# Mutating a minibinder against protein GVQW3-like

The target is protein GVQW3-like from *Diabrotica virgifera virgifera*, possibly a single domain of it.

Target sequence: MEKIKYRAVIEFLFFGGLKVKEIYERMLKVYKDSSPSISTVQRWVAEFKRGRTSLADDPRQDRPKTVTAPEIVAKIQDMVLQHRRVTERDLVEALGISLGSITNILTEVLGFRKLCSQWVRIL

Starting binder sequence: QSSPNVLVVFYPSEDGEGVFVTEVVIRSLEELLEFLAEQYEAGVMTPEEAREAIEQYEELVAQ

Predicted complex (target, then binder):
Amino acid sequence: MEKIKYRAVIEFLFFGGLKVKEIYERMLKVYKDSSPSISTVQRWVAEFKRGRTSLADDPRQDRPKTVTAPEIVAKIQDMVLQHRRVTERDLVEALGISLGSITNILTEVLGFRKLCSQWVRIL
Amino acid sequence: QSSPNVLVVFYPSEDGEGVFVTEVVIRSLEELLEFLAEQYEAGVMTPEEAREAIEQYEELVAQ
């Protein structure tokens, strides 16, 4: 449960247009016995609805994006420019910061843009 | 004949001189949801993009 970000999954599904029942059914299909109950989904959706109407606190932005030490940013830029196939996981292992922080630095600080994803099979 | 799927995400540099390439190995819808959740929490993915990625993955696996 803790290594699966159920709250974030329910949040993006809800704001992506799914209703509580649809969210629950989709999650049950994926997580099976580990899936949150429909009551849990209902509770989190109610929290998101309350947070959406509130200007005071946005739970998904509790942390300001201030964990951006210049030396970490420079290290990321150096690794990306020297290695064409550096993965975000490689950067996590090298720097010891979260994947989300790495993605944020790439897009918000270094100005990289997320390109259209293309699904391929690994042969 | 089921094999792992890969979401390839390309990031061009702002000055246009380079492209950062990241390869994410997704072997299940559960792994996809974890990846999308991290991107969503980082503020770099919209709910619509997450939904489209899920739909594309489900279509690929169903073939």

All structures and effects on binding here are a model's predictions, not measurements.

## P47K

The starting design is our first baseline. Its P47, in helix 2, rests against target F12 and F15. Changing it to lysine is predicted to be very harmful, and the mutant cannot be placed reliably. A long, charged side chain probably suits this aromatic patch poorly. The baseline stays.

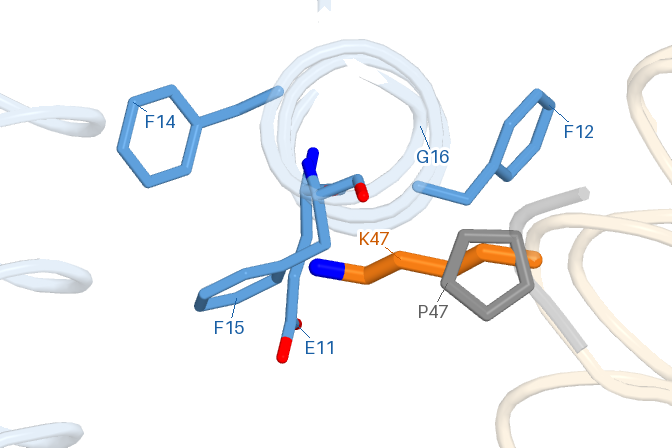
P47K overlaid on the baseline pose near target F12 and F15, with the old side chain gray, the new one orange and target residues blue. Throughout, dashed lines are the polar contacts of just the one model drawn; the description keeps to bonds found in a majority of the models.

## E14P and E58D

The binder's loop residue E14 grazes target G111, while E58 in helix 2 forms a salt bridge with target R26. The pair is predicted to be harmless but no real help, so neither is kept. P14 lies against target L110, G111 and F112, and the shorter D58 preserves the bridge. Extra contacts need not mean a better design.

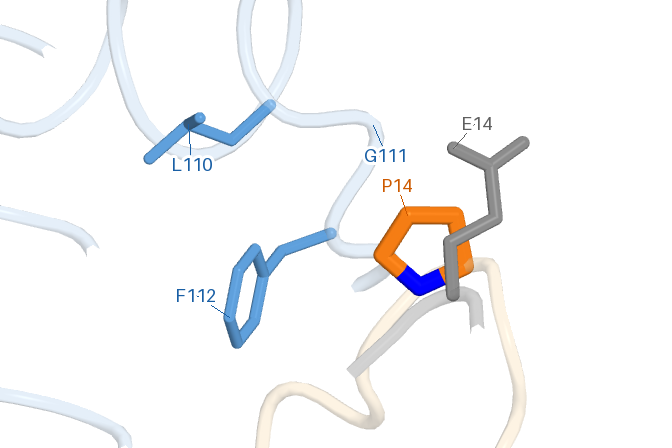
E14P beside target L110, G111 and F112.

## N5Y

N5, in the binder's first strand, touches target W119. With tyrosine here the modelled interface improves, and this mutant becomes the baseline. Y5 retains W119 and also reaches target R121. Its broad ring plausibly offers the tryptophan and arginine more surface than a small amide can.

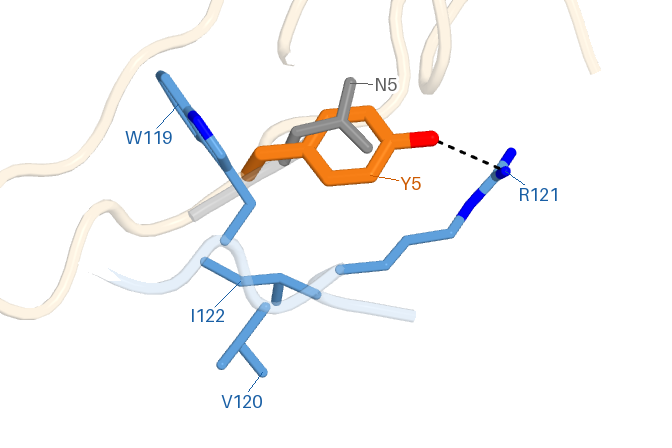
N5Y with target W119 and R121.

## E30Q and Y40H

Both positions lie in the binder's helix 1. E30 contacts target V30 and Y31, and Y40 sits against target E11 and F12, hydrogen-bonding to E11. Predicted affinity falls sharply, and the mutant is dropped. No dependable pose emerges. Histidine may be too short to replace the tyrosine's hydrogen bond, but E30Q could also be responsible.

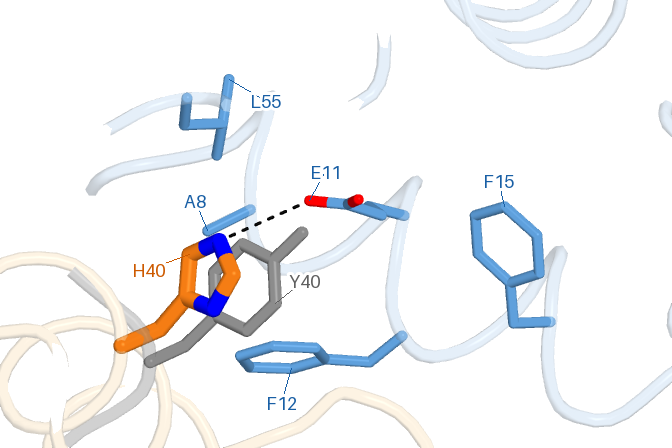
Y40H near target A8, E11, F12 and F15.

## E58R and L60P

In the binder's helix 2, E58 pairs with target R26 and L60 leans on target W119. The modelled interaction gets weaker, so both mutations are discarded. Neither new residue holds a stable contact, and binder Q56 loses its hydrogen bond to W119. Arginine cannot replace an acid opposite R26, and proline probably disturbs the helix.

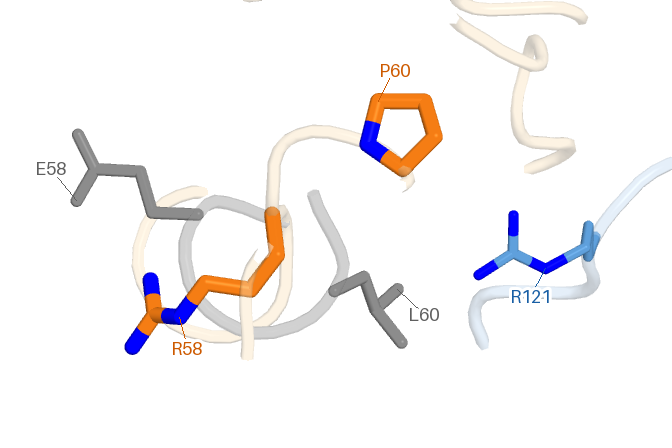
L60P and E58R near target R121, with the old binder overlaid on the new pose.

## V6L and P12V

These positions flank the binder's first strand. V6 makes a backbone hydrogen bond to target V120 and touches I122; P12 bonds likewise to target R113 and touches L115. Predicted affinity rises, and both mutations enter the baseline. The backbone bonds persist, L6 lies against both V120 and I122, and V12 rests against R113. Leucine's reach or valine's preference for strands could explain the gain.

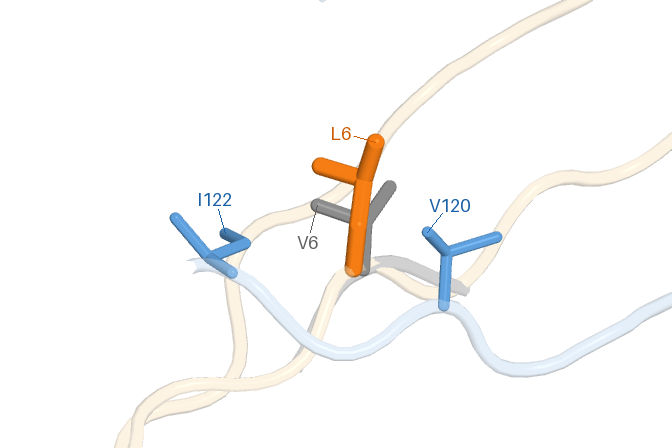
V6L beside target V120 and I122.

## F10N and R51V

The binder's strand residue F10 pairs its backbone with target L115 and C116 and contacts C116 and Q118. R51, in helix 2, hydrogen-bonds to the backbone of target G16 and touches L18. The combination is predicted to be helpful and is carried forward. N10 keeps the backbone pairing but gives up Q118, while V51 sits against G16 and L18. Neither large side chain seems essential, though the contacts do not explain the improvement.

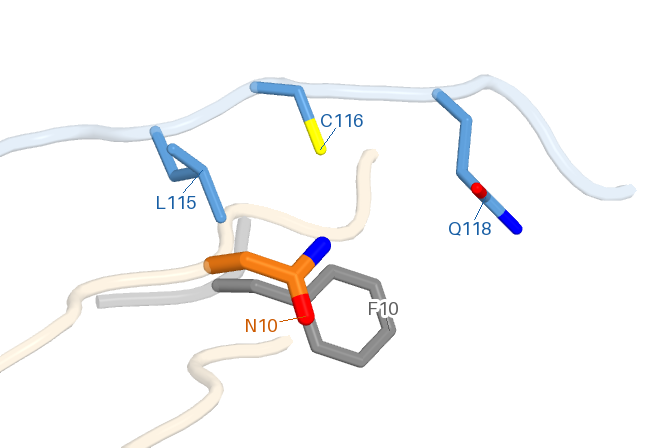
F10N with target L115, C116 and Q118.

## V8I and E49Q

Binder V8 pairs with target Q118 through the strand backbone, and E49 in helix 2 forms a salt bridge with target K114. The modelled interface deteriorates, leaving the baseline unchanged. I8 adds contact with target V120, but Q49 has no lasting partner. Losing the charge pair is the likelier cause, although the mutations are not tested separately.

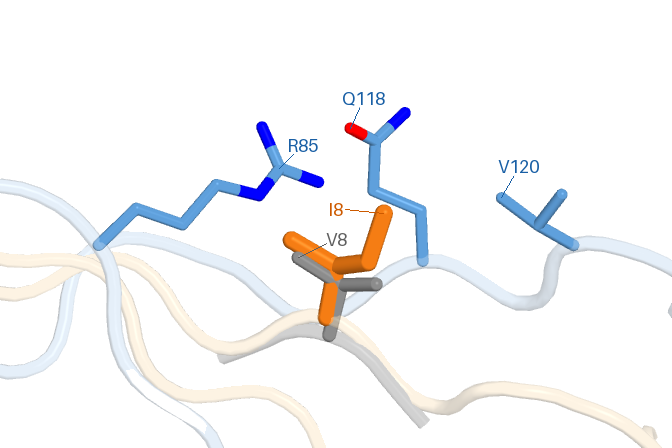
V8I among target R85, Q118 and V120.

## N10R and P47A

Binder N10 runs alongside target L115 and C116, and P47 meets target F12 and F15. This mutant is predicted to be harmful and is set aside. A47 still touches both rings. R10 keeps the strand pairing but brings positive charge near target R85, so repulsion is a reasonable suspect.

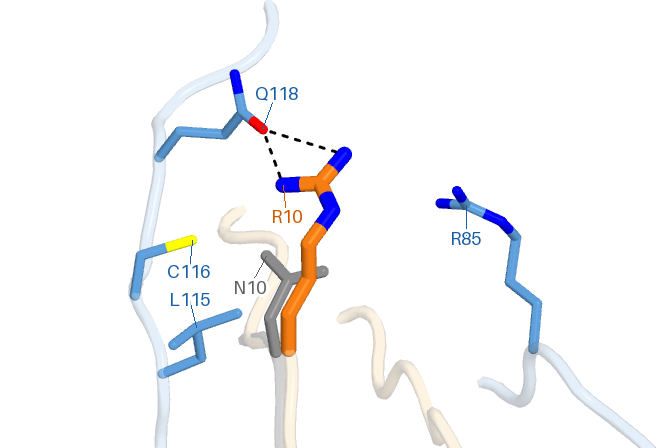
N10R near target R85, L115, C116 and Q118.

## N10F and V12P

These mutations restore two of the binder's starting residues. N10 pairs with target L115 and C116, while V12 bonds to target R113 and touches L115. Predicted affinity falls, so N10 and V12 stay. Local contacts hardly change, but binder V21 loses its backbone bond to target R84. A subtle shift of the strands may be responsible, and at least one of the two baseline residues appears to matter.

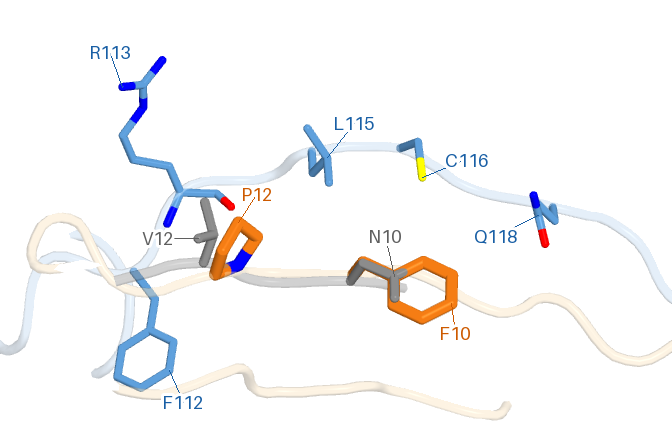
N10F and V12P along target R113, L115 and C116.

## Q39E and V44R

Q39, in the binder's helix 1, only brushes target L99, G100 and T103. V44, in the following loop, contacts target T103 and N104, and its backbone bonds to K114. The modelled interaction weakens, and the mutant is rejected. R44 gains a hydrogen bond to N104, but E39 has no persistent contact. The binder's second strand also loses contacts with target H83, R84 and T87, which may outweigh the new bond.

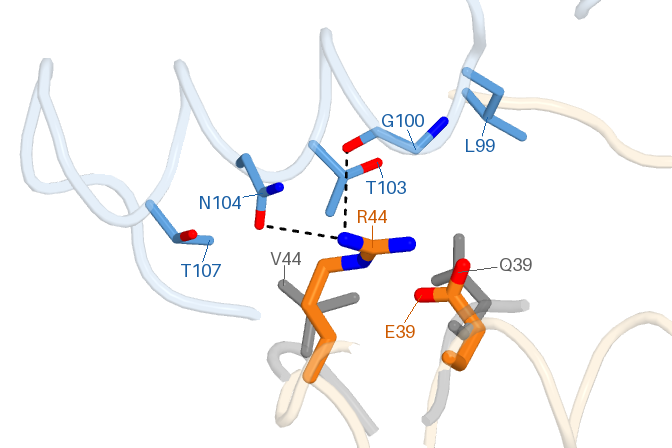
V44R and Q39E near target L99, G100, T103 and N104.

## V12W and V51L

Both mutations enlarge a binder valine. V12 bonds to target R113 and touches L115, and V51 meets target G16 and L18. The pair is predicted to be harmful, so the valines remain. L51 keeps the same partners, whereas W12 retains its backbone bond but loses L115. Tryptophan may be too bulky to settle there.

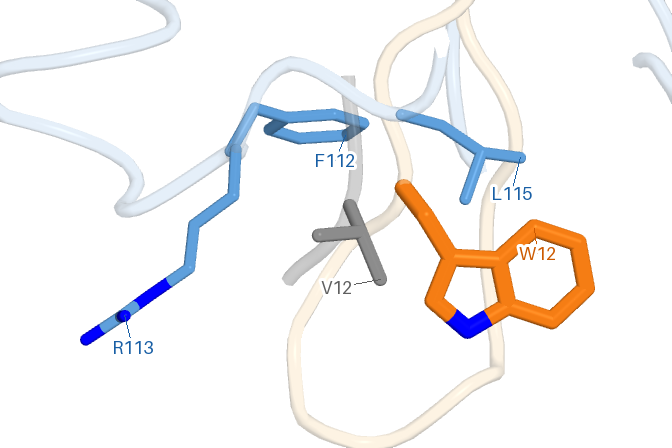
V12W beside target F112, R113 and L115.

## S3P and E41L

S3, in the binder's opening loop, hydrogen-bonds to target R121, and E41 in helix 1 touches target A8. The modelled interface improves, giving a new baseline. P3 rests against R121, and L41 covers target I4 as well as A8. Binder A37 and Y40 also gain contacts on that target helix. Leucine plausibly suits this nonpolar patch better than glutamate, though proline may contribute too.

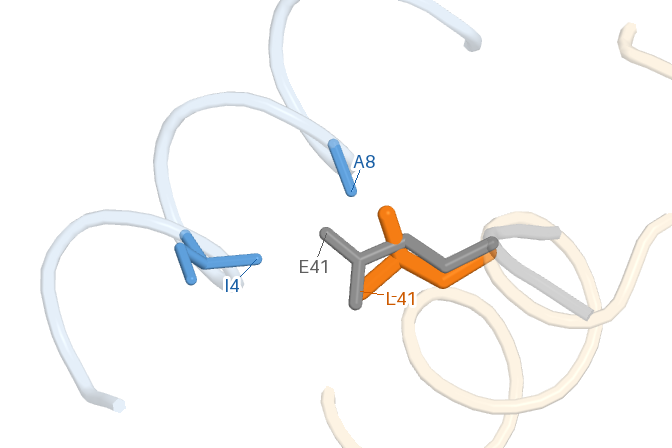
E41L with target I4 and A8.

## L33Q and L60A

Binder L33, in helix 1, nestles among target V9, V30 and Y31, while L60 contacts target W119. Predicted affinity drops, and both leucines are retained. Q33 hydrogen-bonds to Y31 but loses V30, and A60 no longer holds W119. One polar bond probably cannot repay the lost hydrophobic contact.

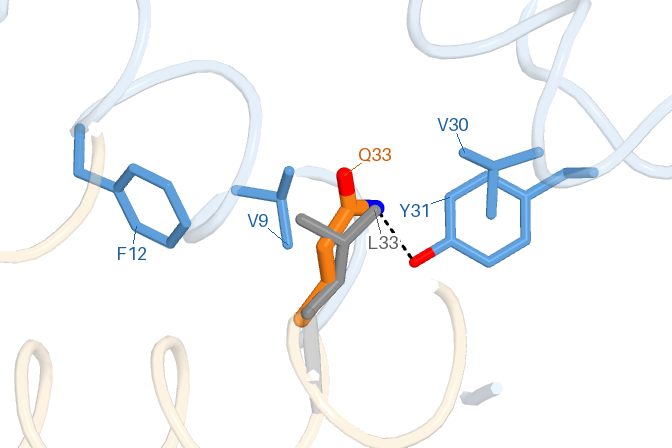
L33Q among target V9, F12, V30 and Y31.

## L36F and A42K

In the binder's helix 1, L36 touches target F12. A42 sits against target G100, with a backbone hydrogen bond to N104. The modelled interaction gets much weaker, and the baseline stands. F36 still meets F12, but K42 loses both partners and merely skims target T103. The close approach to G100 probably needs a small residue, although the larger F36 could add strain.

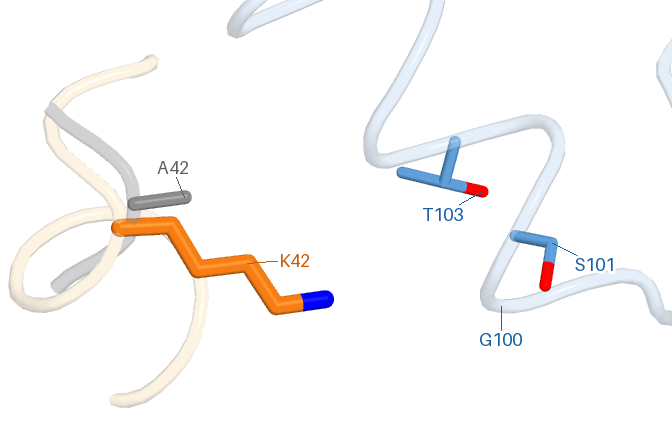
A42K near target G100, S101 and T103.

## F35W and L41I

F35 in the binder's helix 1 makes only glancing contact with target L99, and L41 covers target I4 and A8. The modelled interface deteriorates, so neither mutation is adopted. W35 reaches target E88 and I41 adds K5, yet contacts with target T87, R113 and R121 disappear elsewhere. The local gains do not explain the outcome; the new shapes may shift the overall fit.

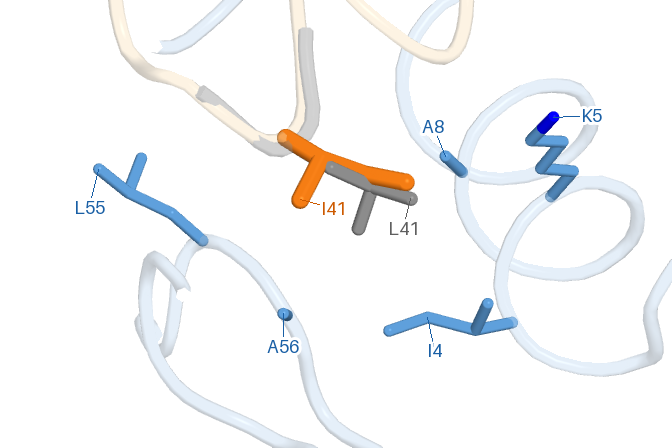
L41I beside target I4, K5 and A8.

## V19W and E38H

V19, in the binder's second strand, lightly touches target R84. E38, in helix 1, hydrogen-bonds to target S98 and the backbone of G100. The mutant is predicted to be severely harmful and is abandoned. W19 lies against R84, but H38 keeps no stable contact. Glutamate likely caps the start of this target helix, where backbone NH groups favor a negative charge, though W19 may share the blame.

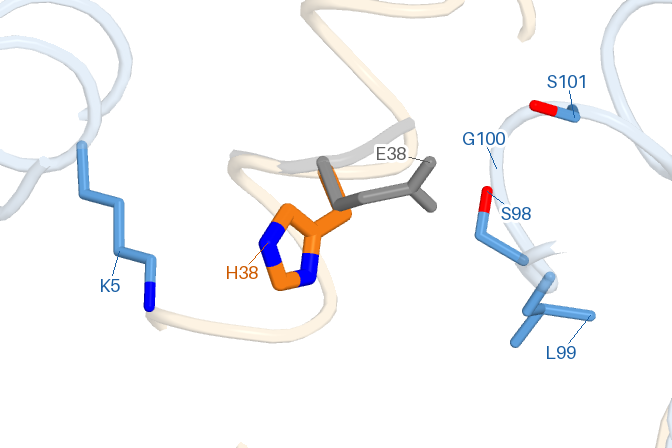
E38H near target S98, L99, G100 and S101.

## Y5R and Y11M

In the binder's first strand, Y5 contacts target W119 and R121, and Y11 contacts target T103, F112 and K114. Predicted affinity falls, and both tyrosines stay. M11 trades K114 for target L106 and R113. R5 loses R121, and binder P3 and P4 let go of the target's end, perhaps because the two arginines repel.

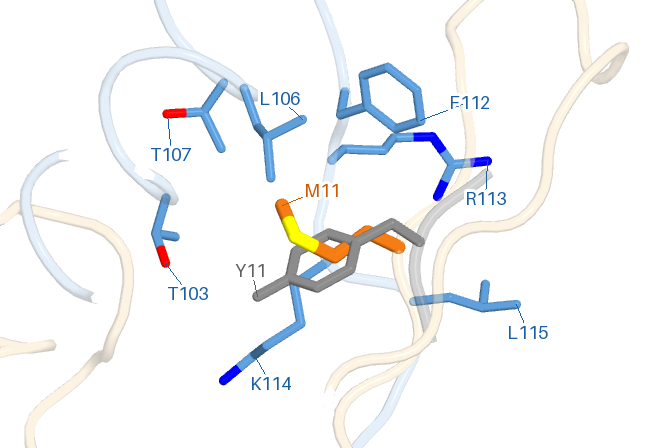
Y11M among target T103, L106, F112, R113 and K114.

## The final design

The best design is the baseline reached with S3P and E41L, which also carries N5Y, V6L, P12V, F10N and R51V. Its interface is confidently modelled, and it is predicted to be a large improvement on the start.

Final binder sequence: QSPPYLLVVNYVSEDGEGVFVTEVVIRSLEELLEFLAEQYLAGVMTPEEAVEAIEQYEELVAQ

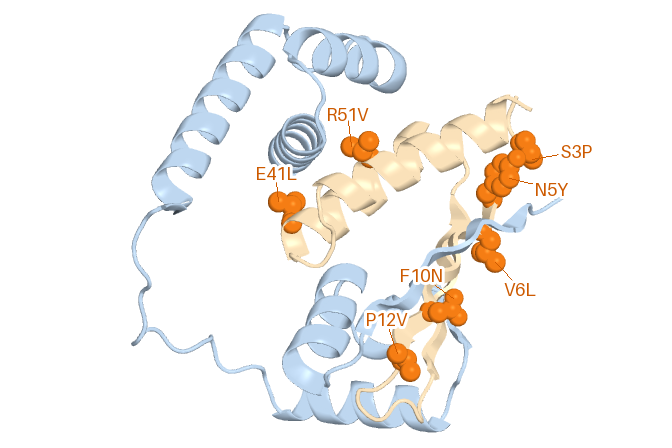
The final complex, with the target pale blue, the binder pale orange and the side chains that differ from the start as orange spheres.

## What this target wants

The predictions favor a binder whose residues 4 to 12 pair through their backbone with target R113 to I122, while binder V21 and E23 pair with target R84 to E88. Tyrosine at binder position 5, against target W119 and R121, is the only gain isolated by a single mutation. Leucine at 6, asparagine at 10 and valine at 12 are favored within paired changes.

On the helices, the models favor hydrophobic binder residues: L33 by target V9, V30 and Y31, L41 by I4 and A8, P47 by F12 and F15, and L60 by W119. They also support keeping binder A42 small and Y40 bonded to target E11. Acids appear useful at binder 38, 49 and 58, facing target S98 and G100, K114 and R26 respectively.

The predictions argue against lysine at binder 47 and, less directly, against arginine at 5, 10 or 58, bulk at 12 or 42, and trading hydrophobic contact for a lone hydrogen bond.